A binder for this site on the DUF2889 domain-containing protein from Dethiobacter alkaliphilus faces a mixed chemical problem. The largely helical surface sets hydrophobic side chains among charged ones, so covering the former risks stripping water from the latter. The structures here are models, and every verdict on binding is a prediction from a computed interface, never a measurement.

Target sequence: MKTLLKRNKTIEVIEMEQNKFLLHSHLSDEVHEIDVQMIVDTDSGEILTAEAKMSRTPYPEICQQALLQVPKLVGLNLTKGAGRQARDILGGKEGCEHLKDMVLDALRGFIPAIGARTIQELTEKYLQEGLTEEEAKPQVMADIARIGQNVVPGRCVVYNDGAQK

Starting binder, 63 residues with two helices: SLEELKERIKRDLKLFKKIIEDYEDDGDDDDDDDDDEIAFARILYKLHKKIYKKLKKILEKEN

Each variant edits the baseline, the best binder so far, beginning with this one.

## Variant 1

What follows from L to A at position 15, L to S at 44 and L to N at 47?

The trio is predicted to destabilize the complex. These leucines meet target F110, I111 and I147, respectively, and the variant has no reliable placement. Lost hydrophobic cover is a plausible cause.

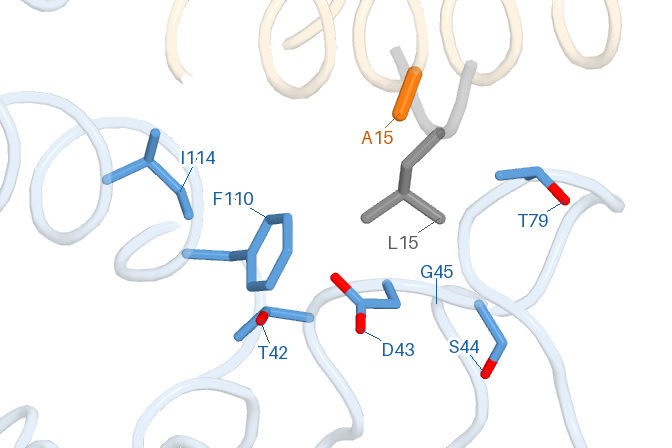
L to A at binder position 15 near target T42 and F110, with the old side chain gray, the new orange and target residues blue. Only one of the repeated predictions is pictured each time, with dashes for its possible hydrogen bonds; some don't hold up in repeat predictions, and the text doesn't count them.

## Variant 2

How does F to S at position 40 fare?

It is predicted to stabilize the complex greatly and becomes the baseline. Serine gives up phenylalanine's contact with target P112, but binder I43 gains target N150, and binder L44 gains target I147 and N150. Removing the ring may let the second helix settle better.

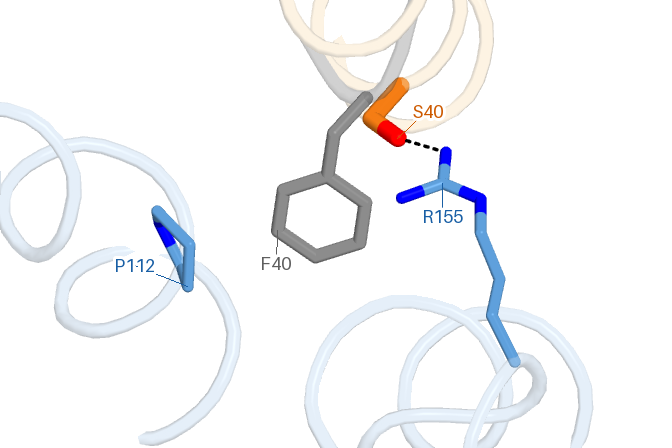
F to S at binder position 40, near target P112 and R155.

## Variant 3

What about I to Q at position 9, D to Q at 26 and D to K at 33?

Together they are predicted to destabilize the complex severely, leaving its arrangement uncertain. Binder I9 only grazes target T118, while binder D26 forms a salt bridge with target R84. Removing acids and adding lysine may suit this arginine-bearing region poorly.

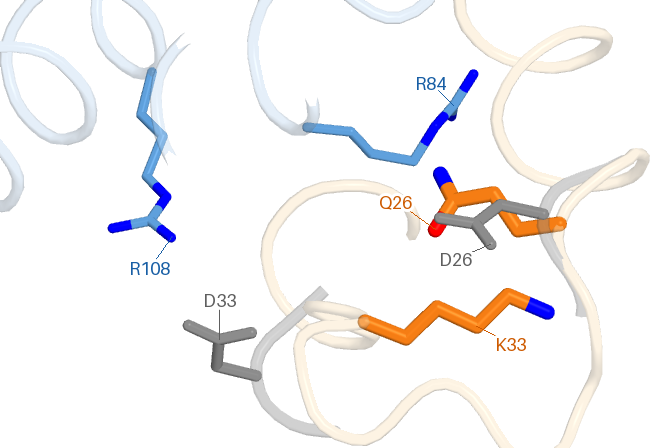
D to Q at binder position 26 and D to K at 33, overlaid on the baseline pose near target R84 and R108.

## Variant 4

And D to Y at position 33 alone?

This edit is predicted to destabilize the complex sharply. The aspartate has no lasting target partner, and the variant cannot be placed confidently, so contacts offer no explanation. Both replacements tried here remove a negative charge, which may matter.

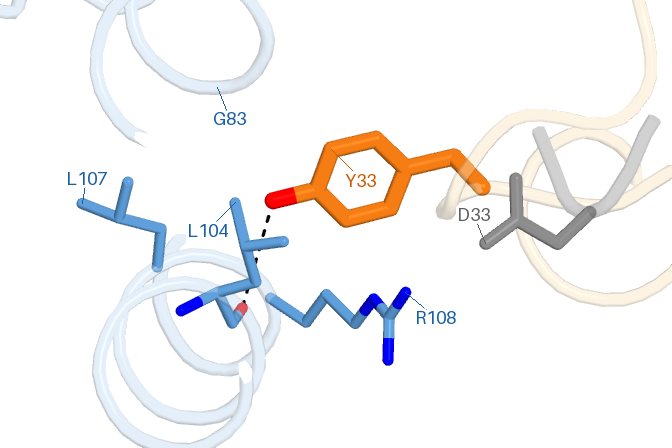
D to Y at binder position 33, near target L104, L107 and R108.

## Variant 5

What does I to M at position 51 do?

It is predicted to destabilize the complex greatly. Isoleucine nestles against target L122, D143 and I147, whereas methionine yields no dependable pose. The spot may need a compact, branched shape as well as hydrophobicity.

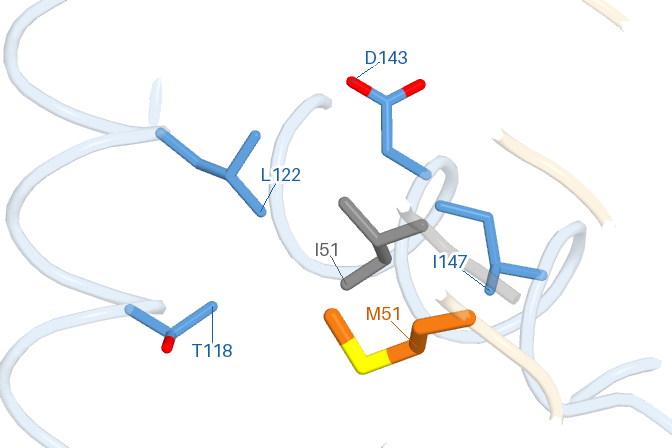
I to M at binder position 51, near target L122, D143 and I147.

## Variant 6

What comes of F to W at position 16, D to Y at 36 and E to T at 37?

The set is predicted to destabilize the complex severely, and no clear pose emerges. In the baseline, F16 rests on target I111 and I114, D36 has no regular partner, and E37 pairs with target R108. Crowding or lost charge could be responsible.

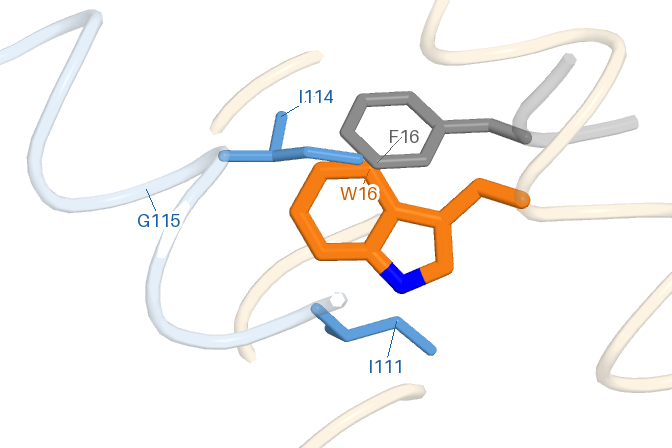
F to W at binder position 16, near target I111, I114 and G115.

## Variant 7

How does L to M at position 2 compare?

Methionine is predicted to destabilize the complex. It touches target K125 just as leucine does, but the binder shifts. Binder K50 gains target I147, while binder I43 and L44 lose the contacts gained in variant 2, which may account for the cost.

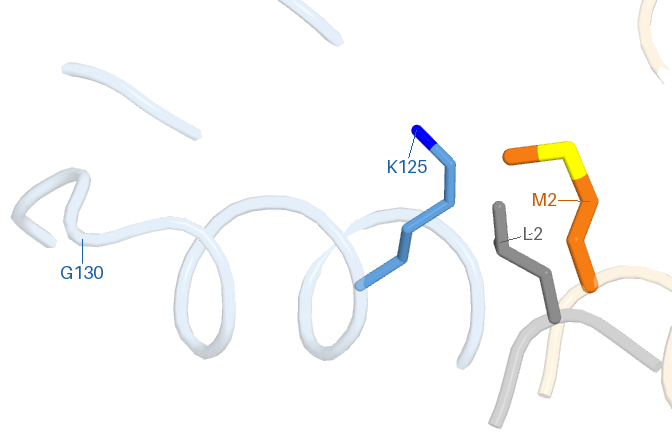
L to M at binder position 2, near target K125 and G130.

## Variant 8

What happens with L to T at position 15?

The edit is predicted to destabilize the complex. Leucine lies against target T42 and F110; threonine keeps F110 and hydrogen-bonds to the backbone of target T42 and D43. The binder shifts, again losing the contacts from variant 2. New hydrogen bonds apparently cannot make up for a smaller hydrophobic side chain.

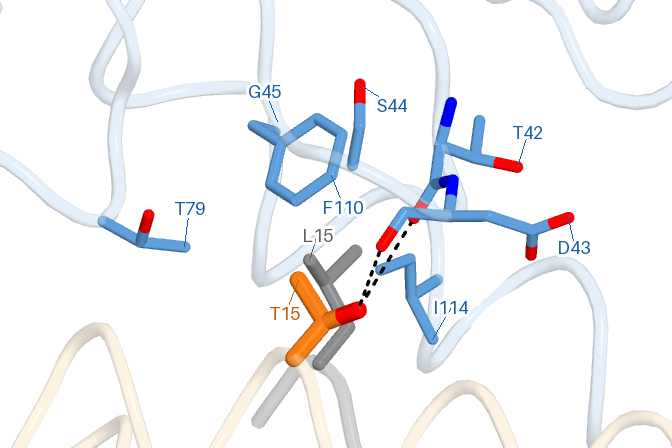
L to T at binder position 15, near target T42, D43 and F110.

## Variant 9

What about D to E at position 26, E to Q at 37 and L to V at 55?

This combination is predicted to destabilize the complex. Binder E26 preserves the salt bridge to target R84, but Q37 loses the one to target R108. Position 55 merely brushes the target either way. Binder I19 also leaves target F110, so the cause remains ambiguous.

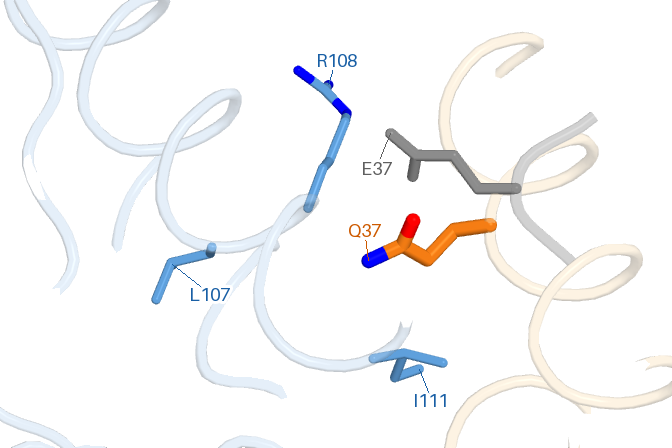
E to Q at binder position 37, near target L107, R108 and I111.

## Variant 10

What follows from L to F at position 5, D to Y at 12 and I to E at 58?

These edits are predicted to stabilize the complex greatly, and all enter the baseline. Binder F5 keeps target E121 and L122 and adds T118 and K125. Binder Y12 retains target I114 but gives up the salt bridge to R117. Binder E58, replacing a scarcely engaged isoleucine, pairs with target K125 despite nearby E129. The pose shifts too, so broader packing and the new charge pair are only possible explanations.

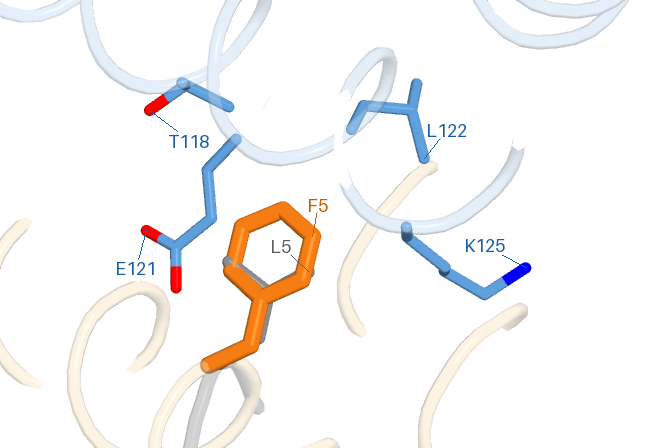
L to F at binder position 5, near target T118, E121, L122 and K125.

## Variant 11

How do R to K at position 8, K to R at 18 and D to W at 26 fare?

They are predicted to destabilize the complex. Binder K8 keeps the salt bridge to target E121 but stops leaning on R117. Binder R18 still meets target T79, and W26 contacts target R84 more fully. Binder K50 loses its hydrogen bond to the target D143 backbone, perhaps contributing.

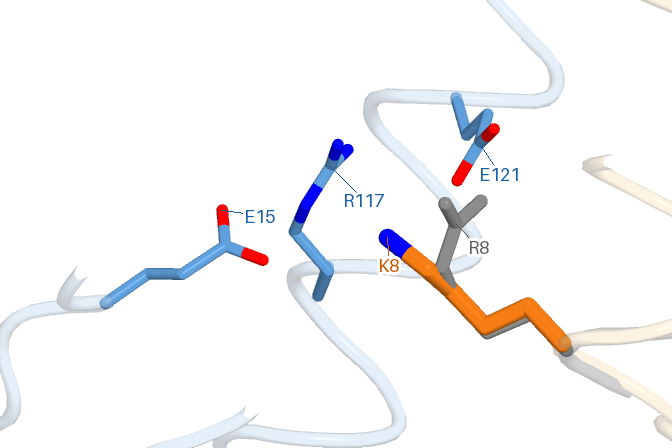
R to K at binder position 8, near target R117 and E121.

## Variant 12

And R to Q at position 8, I to V at 43 and L to F at 47?

Predicted stability is about the same, so the baseline stays. Binder F47 extends beyond target I144 to T118, I119 and I147, while position 43 remains marginal. Binder Q8 forfeits the salt bridge to target E121, and binder K50 and K54 lose contacts with target D143. Gains and losses may cancel.

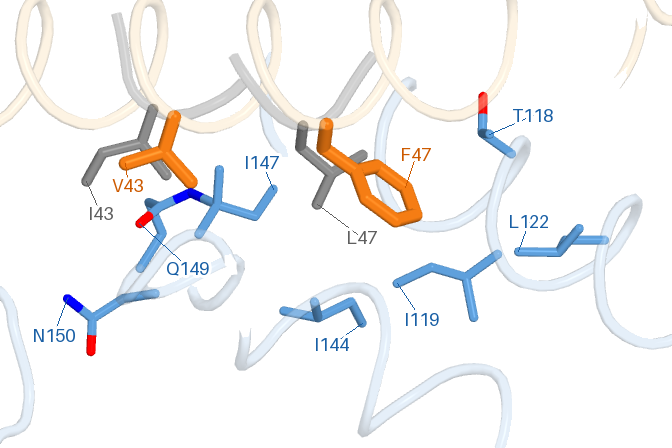
L to F at binder position 47 and I to V at 43, near target I119, I144 and I147.

## Variant 13

What comes of F to Y at position 5, K to R at 46 and E to Q at 58?

The variant is predicted to destabilize the complex sharply. Binder Y5 hydrogen-bonds to target E121 but abandons T118, L122 and K125, and Q58 loses the salt bridge to K125. The pose moves, and binder R46 adds target V151, apparently too little to compensate.

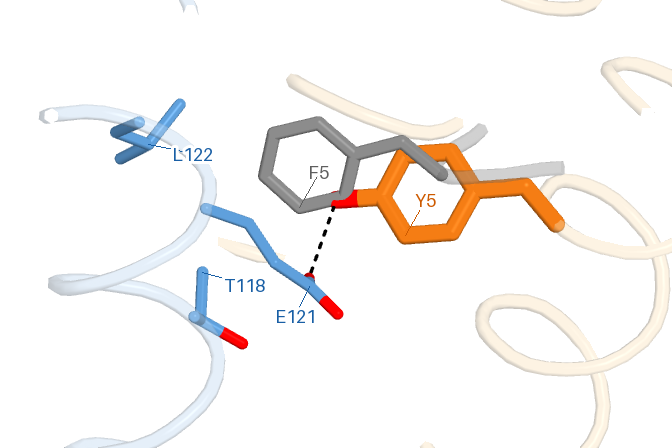
F to Y at binder position 5, near target T118, E121 and L122.

## Variant 14

What do L to W at position 44, L to F at 47 and K to L at 54 do?

They leave predicted stability essentially unchanged and are not kept. Binder W44 holds target I111, trading V151 for P112, G115 and I119, while F47 adds target T118 and I119. Binder L54 loses lysine's hydrogen bond to target Y126 and salt bridge to D143, possibly offsetting the extra packing.

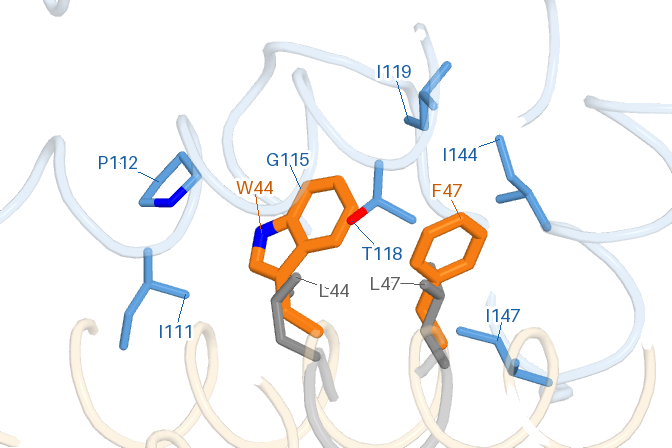
L to W at binder position 44 and L to F at 47, near target I111, I119 and I144.

## Variant 15

What about A to M at position 39, I to H at 43 and H to S at 48?

The edits are predicted to destabilize the complex severely, with no trustworthy pose. In the baseline, A39 sits against target Y159, I43 skims target I147 and N150, and H48 hydrogen-bonds to target T118. Methionine may crowd, or serine may fall short.

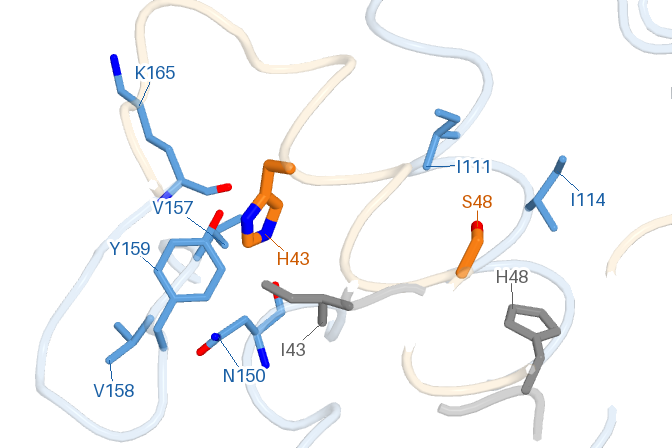
H to S at binder position 48 and I to H at 43, overlaid on the baseline pose near target I111, I114 and N150.

## Variant 16

How do D to A at position 26, E to Q at 37, L to W at 44 and K to R at 61 fare?

They are predicted to stabilize the complex and are carried forward. Binder W44 keeps target I111 and V151 while adding P112, G115 and I119. Binder A26 touches target R84, and position 61 stays unengaged. Binder Q37 still contacts target R108, but the salt bridge now comes from binder D33. Tryptophan plausibly helps, though no variant isolates it.

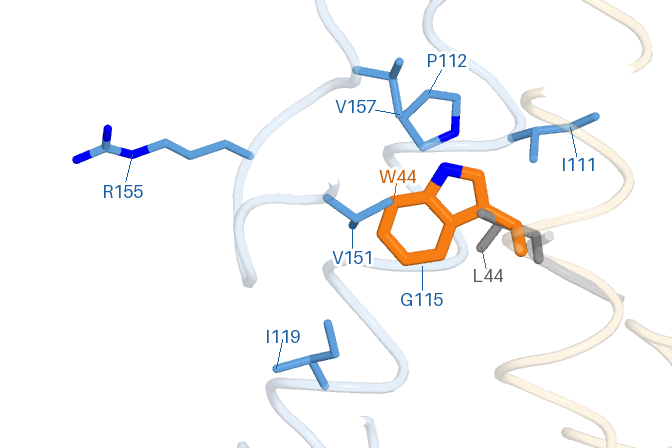
L to W at binder position 44, near target I111, P112, G115, I119 and V151.

## What the target favors

The best design combines variants 2, 10 and 16, and its confidently modelled complex is predicted to be far more stable than the original.

Final binder: SLEEFKERIKRYLKLFKKIIEDYEDAGDDDDDDDDDQIASARIWYKLHKKIYKKLKKELEREN

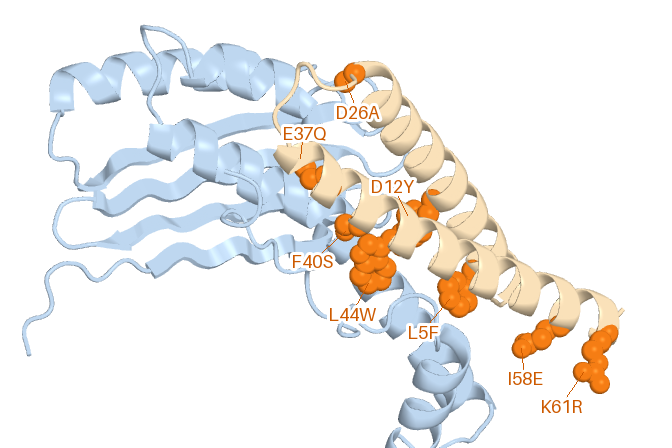
The final complex, with target pale blue, binder pale orange and side chains differing from the start as orange spheres.

The predictions favor a hydrophobic center: binder L15, F16 and I19 over target L78, F110, I111 and I114, with L47 and I51 toward target I144 and I147. Aromatic rings fit at binder positions 5, 12 and 44, although each arrives alongside other edits, while position 40 prefers small serine to phenylalanine.

Around this center, the favored design pairs binder R8, D22, D33 and E58 with target E121, R84, R108 and K125, respectively. Binder H48, K50 and K54 supply hydrogen bonds. The predictions argue against shrinking binder L15, putting methionine at 2 or 51, replacing D33 with tyrosine, or trading hydrophobic cover for a new hydrogen bond.